Substitutions in an antibody Fv directed at a Bifidobacterium serine-pyruvate aminotransferase

The surface that this antibody Fv covers on its target, a Bifidobacterium serine-pyruvate aminotransferase sequence, has two adjoining parts. One consists of short strands and the loops between them, and lies under the heavy variable domain (VH). The other, under the light variable domain (VL), comprises the N-terminal segment and a helix bearing exposed arginines. Nothing here has been tested at the bench, and all structures and binding outcomes are computed.

Target sequence: MAVIRETDIIAGMDAYDTWCDAARKLIGTEPPTRIAPTLPRPTMALAVRYSLHMLETKAPGPGVEVRVAPWGAVKILDGPASDPHNLTPPDVIELDPDVWLRVASGVTTWSEEREAGHISAVGERDDLSAILPLG

Starting Fv: VH: EVKLLESGPGLVQPSQTLSLTCTVSGFSLTKYIVSWVRQPPGKGLEWIAAIYQGGKKYYNSALKSRLSINRDTSKSQVFLKMNSLQTEDTAIYFCTRETYISPFDYWGPGTMVTVSS VL: DIQMTQSPPSLSASLGDKVTITCQASQDVYMELAWYQQKPGKAPRQLIRYIDELDLGTPSRFSGSGSGRDFSFSISNVASEDIASYYCLQSSYNYTFGAGTKLEIK

Backbone model:
Amino acid sequence: MAVIRETDIIAGMDAYDTWCDAARKLIGTEPPTRIAPTLPRPTMALAVRYSLHMLETKAPGPGVEVRVAPWGAVKILDGPASDPHNLTPPDVIELDPDVWLRVASGVTTWSEEREAGHISAVGERDDLSAILPLG
Amino acid sequence: EVKLLESGPGLVQPSQTLSLTCTVSGFSLTKYIVSWVRQPPGKGLEWIAAIYQGGKKYYNSALKSRLSINRDTSKSQVFLKMNSLQTEDTAIYFCTRETYISPFDYWGPGTMVTVSS
Amino acid sequence: DIQMTQSPPSLSASLGDKVTITCQASQDVYMELAWYQQKPGKAPRQLIRYIDELDLGTPSRFSGSGSGRDFSFSISNVASEDIASYYCLQSSYNYTFGAGTKLEIK
């Protein structure tokens, strides 16, 4: 299941750039971990889906599910997949759209968002700082 | 196990305020979205309001002036208020969840609200 | 506000038929289109999300297609348990359901 359809990739890239531009204009006016530009819902959805597509392309693998409700999830990184047959919880990272977009774009770092309590993670592979920002 | 359950007054009079509660279990309100959707008897589905995981609220534009959605995350409850009820507000009211992979994946059984003098 | 025009409002089919329901959005809704089944007296159930992706437990005789503004939902080999109302949903611009299609079996 693709997180973004091929026909939407250009719109996704444009939406991501729009979010990044809006967020960077807010730098210095708010605490970095609270930057959340107001954008239309379709723009937010496309930006999240496109940036998740960038993540799964950069770090492919079945190891960790990254969830950004309501617009998508991807699996990334090497290692054993989550195994529901053994009742072992999956390695899962959950974050809000603006939190994800901040770390993806480099507006904030992973550790800044974790210290702010914005990242929910279960499992061993709970730190994406080595593969962020994406651009 | 994900569950949503609506509760409300059943019968109300025109001009009164409707108060509905959705009690959820099996997920956190701080991670997922909850919406209210209504269905008048014999008619289609109409989205009313949503409260997002961060607390941001959205309303159907035709109803917005009469609506308020709130939540108590510690009690796993979402509340809907609708002012100035009219007979056309008679409907089954559902609460429903939105996840990272789909809108409205789990629904409550609905609660019937009849607006009648 | 976005308008969703769903057709037809009702359908009558024989067992084994293929039926098709359409939805047209007033604006591009990208991939944010889903299909729901509602059996009498029950809450709706999601069958399809993202235009064409079957939800877990949706039989393969259900399918979705389309892009942009124009979308189709089909049931091949219609069965008696398919008696229901069917709704499309766009979720790009808040949430708008189509008016619904009632399917009856002869």
């Amino acid at each position: 299941m693709a997180v973004i359809r091929e026909t939407d990739i250009i719109a996704g890239m444009d939406a991501y750039d729009t979010w990044c531009d809006a967020a960077r204009k807010l730098i210095g006016t708010e605490p970095p971990t609270r930057i959340a530009p107001t954008l239309p819902r379709p723009t937010m959805a496309l930006a999240v889906r496109y940036s998740l597509h960038m993540l799964e392309t950069k770090a492919p693998g079945p190891g960790v599910e990254v969830r950004v409700a309501p617009w998508g999830a991807v699996k990334i990184l090497d290692g054993p997949a989550s195994d529901p047959h053994n009742l072992t919880p999956p390695d899962v990272i959950e974050l809000d759209p603006d939190v994800w977009l901040r770390v993806a774009s480099g507006v904030t770092t992973w550790s800044e968002e974790r210290e702010a309590g914005h990242i929910s993670a279960v499992g061993e592979r709970d730190d994406l700082s080595a593969i962020l920002p994406l651009g | 196990e994900v569950k949503l359950l609506e509760s409300g007054p059943g019968l109300v009079q025109p001009s009164q305020t409707l108060s509905l509660t959705c009690t959820v279990s099996g997920f956190s309100l701080t991670k997922y979205i909850v919406s209210w959707v209504r269905q008048p008897p014999g008619k289609g589905l109409e989205w009313i309001a949503a409260i997002y995981q961060g607390g941001k609220k959205y309303y159907n534009s035709a109803l917005k002036s009469r609506l308020s959605i709130n939540r108590d995350t510690s009690k796993s409850q979402v509340f809907l208020k609708m002012n100035s009820l009219q007979t056309e507000d008679t409907a089954i009211y559902f609460c429903t969840r939105e996840t990272y992979i789909s809108p409205f994946d789990y629904w409550g059984p609905g609660t019937m609200v009849t607006v009648s003098s | 506000d976005i308008q969703m025009t769903q057709s037809p409002p009702s359908l009558s089919a024989s067992l084994g038929d293929k039926v098709t329901i359409t939805c047209q959005a007033s604006q591009d809704v990208y991939m944010e289109l889903a299909w729901y089944q509602q059996k009498p007296g029950k809450a709706p159930r999601q069958l399809i999300r993202y235009i064409d992706e079957l939800d877990l437990g949706t039989p393969s005789r259900f399918s979705g297609s389309g892009s942009g503004r124009d979308f189709s939902f089909s049931i091949s080999n219609v069965a008696s348990e398919d008696i229901a109302s069917y709704y499309c949903l766009q979720s790009s611009y808040n949430y708008t359901f189509g008016a619904g299609t009632k399917l009856e079996i002869k």

Numbering is sequential along each chain, and binder residues are marked VH or VL. In the starting model, VH Y100 lies along the target's R67–A73 stretch, and VH K31 pairs with target E94. Target R41 is met by VH Y52, VH E98, VL S91 and VL Y95, while target R49 pairs with VL E32. Each candidate is made from, and compared with, the best design so far, called the incumbent.

(1) The combination VH I33→L / VL E53→D / VL Y93→H / VL Y95→N is computed to be strongly unfavorable. In the incumbent, VH I33 rests on target P70, VL E53 on target M1 and VL Y93 on target P42, while VL Y95 hydrogen-bonds to target R41. The candidate cannot be placed reliably on the target. Reshaping both proline contacts while shortening an arginine partner may be too much, but no single substitution can be blamed.

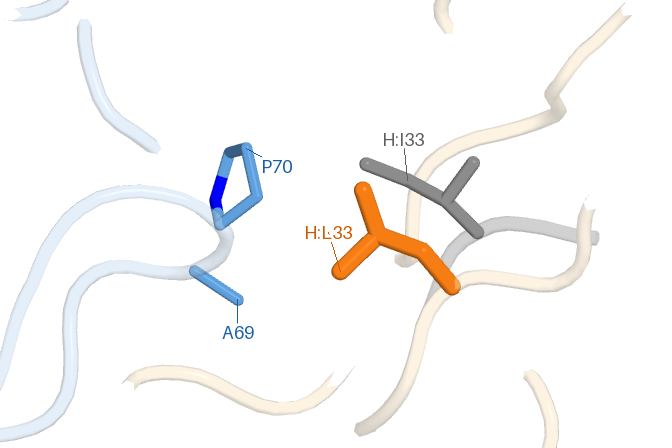
VH I33→L near target A69 and P70, with the old side chain in gray, the new one in orange and target residues in blue. These views use one predicted model apiece and draw its polar contacts as dashes; only those that persist from model to model count as bonds in the text.

(2) With VH Y32→H / VH Y52→R / VH Y100→R / VL Y93→K, predicted binding is much weaker, and the model finds no dependable arrangement of the complex. VH Y32 only grazed the target, but VH Y52 bonded to target R41, VH Y100 to target R67, and VL Y93 covered target P42. Replacing these rings with positive side chains plausibly brings repulsion from the target's arginines as well as lost packing.

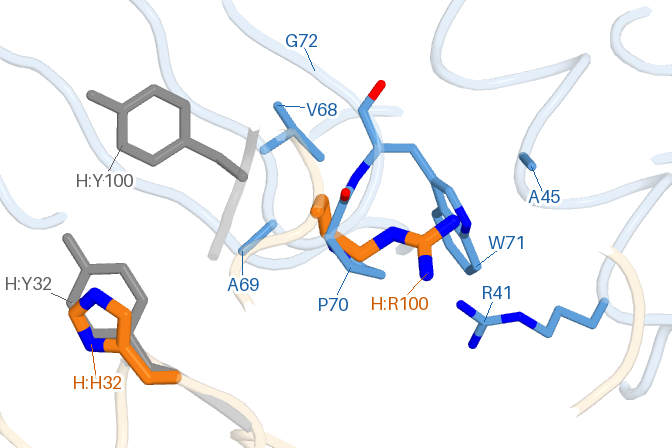
VH Y100→R / VH Y32→H, overlaid on the incumbent's pose, with target R41 and V68–G72.

(3) VH E98→R / VH T99→G gives a far poorer predicted binder, again without a well-defined complex. VH E98 formed a salt bridge with target R41 and lay against target P70, whereas VH T99 only brushed target A69 and P70. The charge reversal is the likelier cause, since it puts an arginine where the target already presents one.

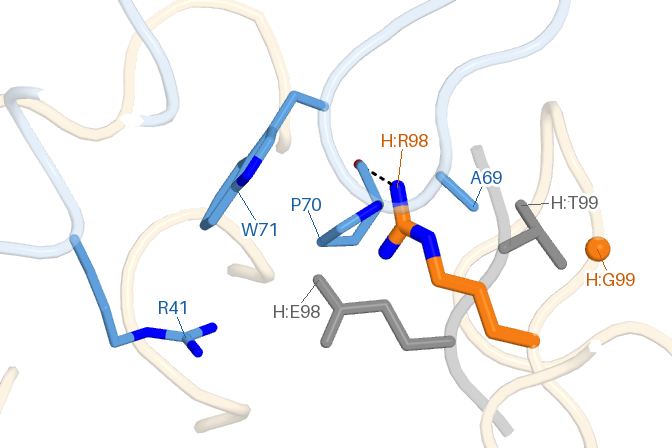
VH E98→R / VH T99→G beside target R41, A69, P70 and W71.

(4) Predicted binding is also much weaker for VH E98→D / VH T99→F / VH Y100→F / VL M31→W, whose position on the target is uncertain. Aspartate has less reach toward target R41, and phenylalanine lacks the hydroxyl that VH Y100 offered target R67. Large rings also replace the lightly engaged VH T99 and the flexible VL M31, which fitted against target I4, R5 and R49. These effects cannot be separated.

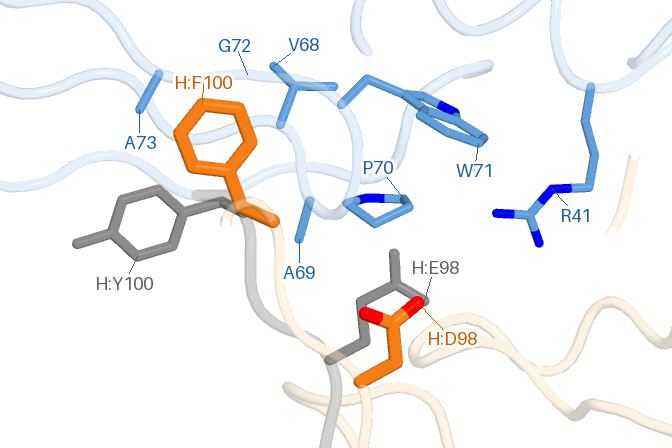
VH Y100→F / VH E98→D with target R41 and V68–A73.

(5) VH T99→G alone yields a far better predicted binder and becomes the incumbent. Glycine, like threonine, makes only glancing contact with target A69 and P70, so the contacts do not explain the gain. Removing a branched side chain may let the third VH binding loop, CDR-H3, settle more comfortably. The result also points to VH E98→R as the harmful substitution in candidate 3.

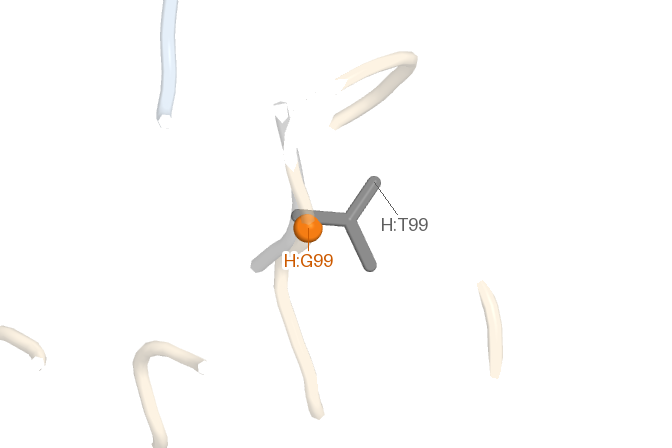
VH T99→G, with no target residue close enough to be drawn.

(6) The single substitution VL Y30→S is computed to be strongly unfavorable. The tyrosine lay against target D8 and L46, whereas serine hydrogen-bonds to target R5 and D8. Nearby, VL M31 leaves target I4 and VL Y50 loses its bond to target R49, although small gains appear elsewhere. In this background, the new polar contacts apparently do not repay what is lost.

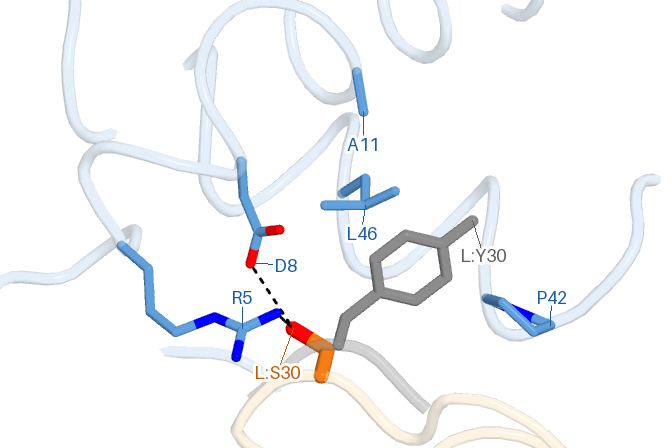
VL Y30→S among target R5, D8, P42 and L46.

(7) VH I101→T / VL Y50→P / VL D52→P / VL N94→E makes predicted binding much weaker, and no trustworthy complex emerges. Of the replaced residues, only VL Y50 was well engaged, lying against target R49 and hydrogen-bonding to it. Proline restricts the backbone and has no amide hydrogen, so a pair of them may distort CDR-L2, though the other substitutions could contribute.

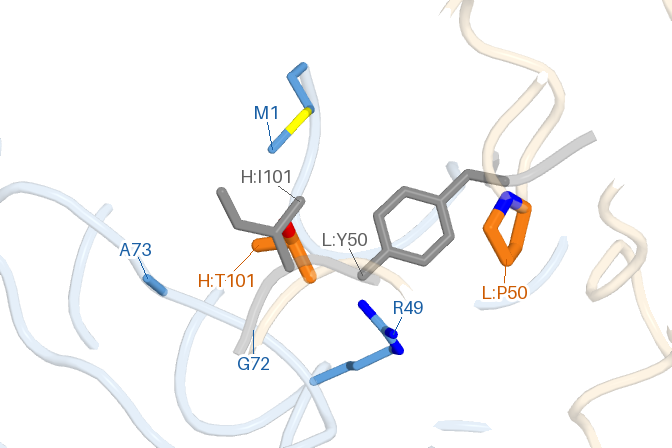
VL Y50→P / VH I101→T, overlaid on the incumbent's pose, with target M1, R49, G72 and A73.

(8) The pair VL Y30→S / VL E32→D gives a poorer predicted binder. Serine again exchanges packing for hydrogen bonds to target R5 and D8, and the shorter acid keeps the salt bridge with target R49. VL D28 also gains a salt bridge with target R5. The setback is smaller than with serine alone, suggesting that aspartate helps in this setting, but the incumbent stands.

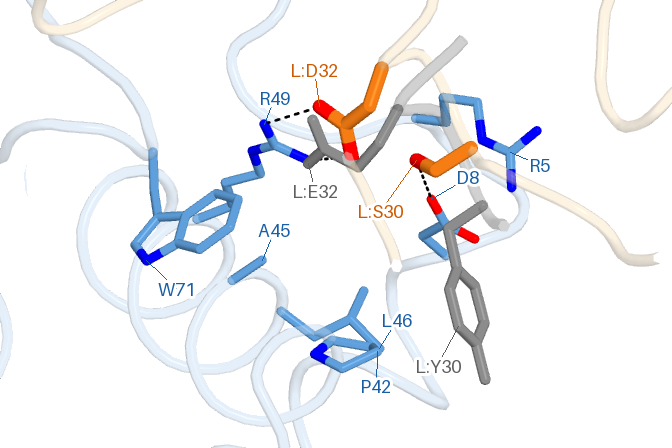
VL Y30→S / VL E32→D with target R5, D8, L46 and R49.

(9) For VH Y52→A, predicted binding is much weaker. The tyrosine hydrogen-bonded to target R41 and rested on target P70, and alanine holds on to neither. The salt bridge from VH K31 to target E94 and the bond from VH Q53 to target D96 also disappear, despite new contacts by VH Y32. The ring therefore seems to support the surrounding interface as well as its own partners.

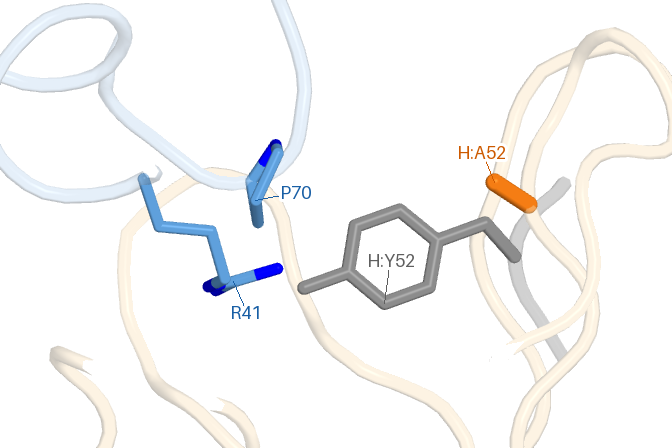
VH Y52→A opposite target R41 and P70.

(10) VL E32→R is computed to be highly unfavorable, leaving the Fv without a reliable placement. The glutamate formed a salt bridge with target R49. Because aspartate preserves that bridge and arginine cannot, the natural inference is that this site needs a negative charge.

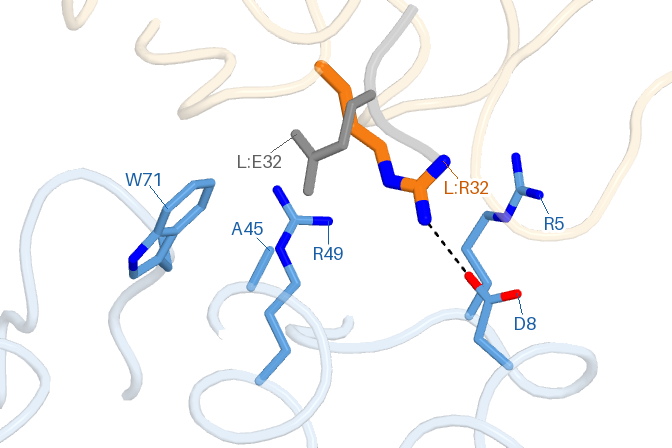
VL E32→R near target R5, D8, A45 and R49.

(11) VH G54→N / VH S102→G / VL E32→D / VL Y50→H produces a better predicted binder, and all four substitutions pass into the new incumbent. VL D32 retains the bridge to target R49, while VL H50 only skims target R5 and R49, giving up the tyrosine's firmer hold. VH N54 remains at the fringe of target D96, and VH G102 has no persistent contact. These contacts do not account for the improvement, which belongs to the set as a whole.

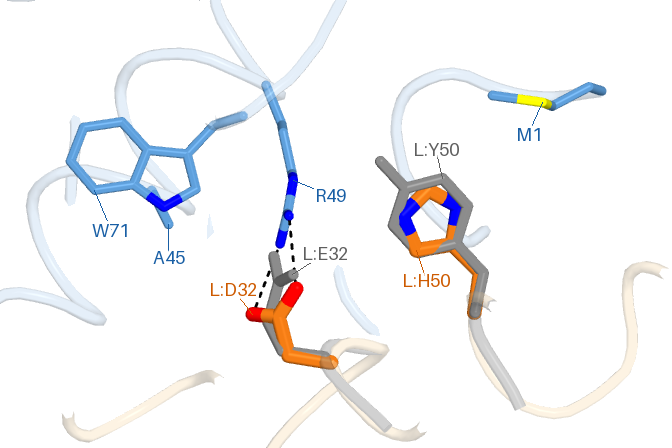
VL Y50→H / VL E32→D with target M1, A45, R49 and W71.

(12) VL E53→V leaves predicted binding essentially unchanged and is not kept. Valine lies against target M1 as glutamate did, and the VL G66 backbone gains a hydrogen bond to target R5. The charge at this peripheral position appears to matter little.

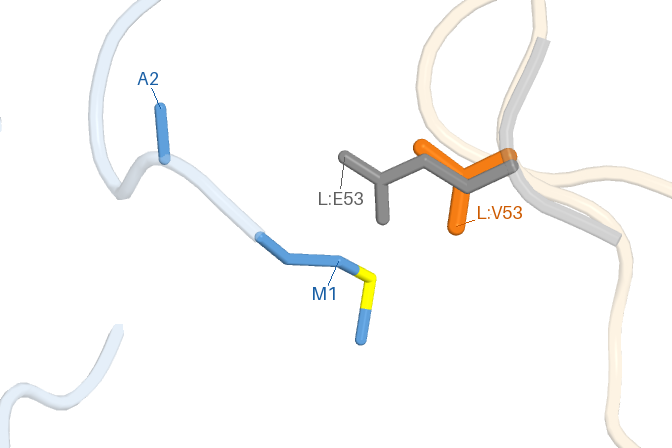
VL E53→V beside target M1 and A2.

(13) With VH P103→A / VL Y30→S, predicted binding is stronger, and the candidate becomes the incumbent. Serine trades packing on target D8, P42 and L46 for a hydrogen bond to target R5. Neither residue at VH 103 steadily touches the target, yet VH contacts rearrange. VH K31 loses its salt bridge with target E94 but reaches target L95 and the H118 backbone, and VH Y100 loses its bond to target R67. Since serine was unfavorable in candidates 6 and 8, its effect may depend on the background, or the alanine may outweigh its cost.

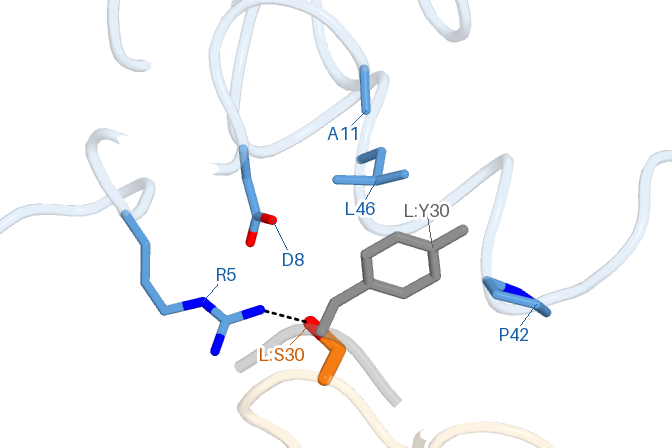
VL Y30→S with target R5, D8, P42 and L46.

(14) The set VL M31→F / VL H50→Y / VL E53→D / VL S91→E is a far poorer predicted binder. VL F31 spreads onto target M1, V3 and I4, and VL Y50 now lies on target M1, which VL D53 no longer holds. VL E91 keeps the backbone bond to target R41. Across the interface, VH K31 loses target E94, L95 and H118, although VH Y52 and K56 gain contacts. Extra bulk under VL may unseat that edge of VH.

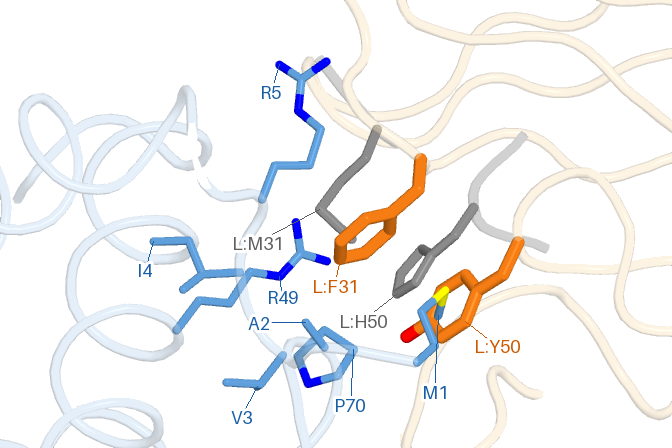
VL M31→F / VL H50→Y with target M1–R5 and R49.

(15) VH G99→Q / VH Y100→N is computed to be strongly unfavorable. VH Y100 lay across target R67, A69 and A73 and made a backbone hydrogen bond with target G72, whereas asparagine merely grazes target P70. The glutamine makes only light contacts, the Fv shifts, and VH K31 loses its partners. Both the missing ring and the added side chain at VH 99 are plausible causes.

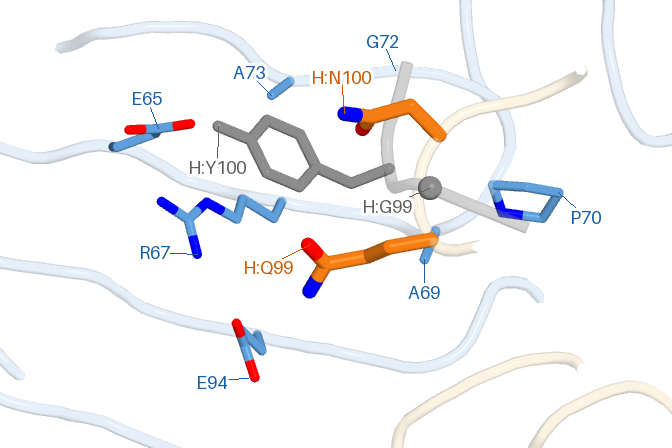
VH Y100→N / VH G99→Q with target R67, A69, P70, G72, A73 and E94.

(16) VL Y95→W is computed to be about neutral, so the tyrosine stays. Tryptophan loses the hydrogen bond to target R41 but still lies against that residue. An aromatic face on the arginine may be sufficient here.

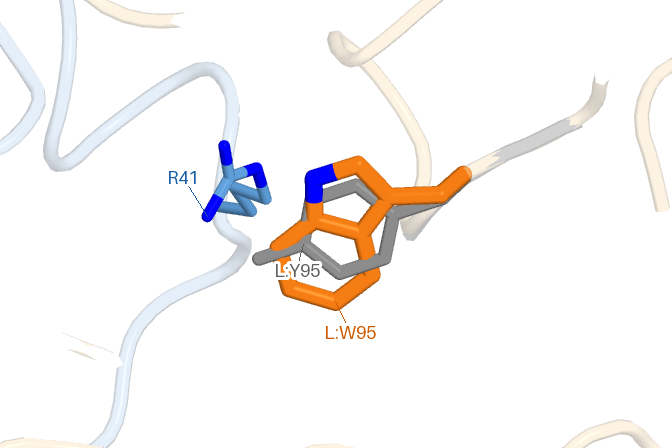
VL Y95→W against target R41.

The best design overall is candidate 13, a far better predicted binder than the starting Fv, with a confidently modelled interface. It carries VH G54→N / T99→G / S102→G / P103→A and VL Y30→S / E32→D / Y50→H. In its final model, VH N54 hydrogen-bonds to target D98, and the VH G102 backbone bonds to that of target P70.

Final Fv: VH: EVKLLESGPGLVQPSQTLSLTCTVSGFSLTKYIVSWVRQPPGKGLEWIAAIYQNGKKYYNSALKSRLSINRDTSKSQVFLKMNSLQTEDTAIYFCTREGYIGAFDYWGPGTMVTVSS VL: DIQMTQSPPSLSASLGDKVTITCQASQDVSMDLAWYQQKPGKAPRQLIRHIDELDLGTPSRFSGSGSGRDFSFSISNVASEDIASYYCLQSSYNYTFGAGTKLEIK

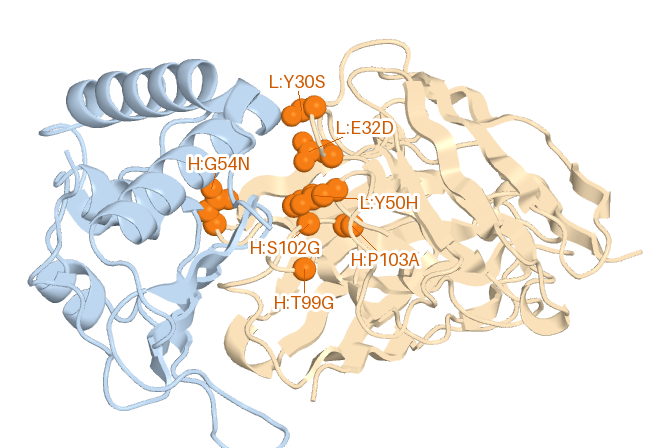
The whole final complex, with the target in pale blue, the binder in pale orange and side chains that differ from the start as orange spheres.

The predictions favor a binder that meets the target's arginines with acids and aromatic rings. Target R41 is best served by glutamate at VH 98, tyrosine at VH 52 and tyrosine or tryptophan at VL 95. Target R49 calls for aspartate or glutamate at VL 32. The favored designs also keep VH Y100 along target R67–A73, VH I33 and VL Y93 on target P70 and P42, and VH K31 beside target E94, although none of these was varied alone. Glycine is preferred to threonine at VH 99, the better choice at VL 30 appears to depend on the accompanying residues, and VL 53 tolerates valine. The predictions argue against positive charges facing target R41 or R49 and against trimming VH Y52. With less certainty, they also discourage small replacements for VH Y100, large rings at VL 31 and prolines in CDR-L2.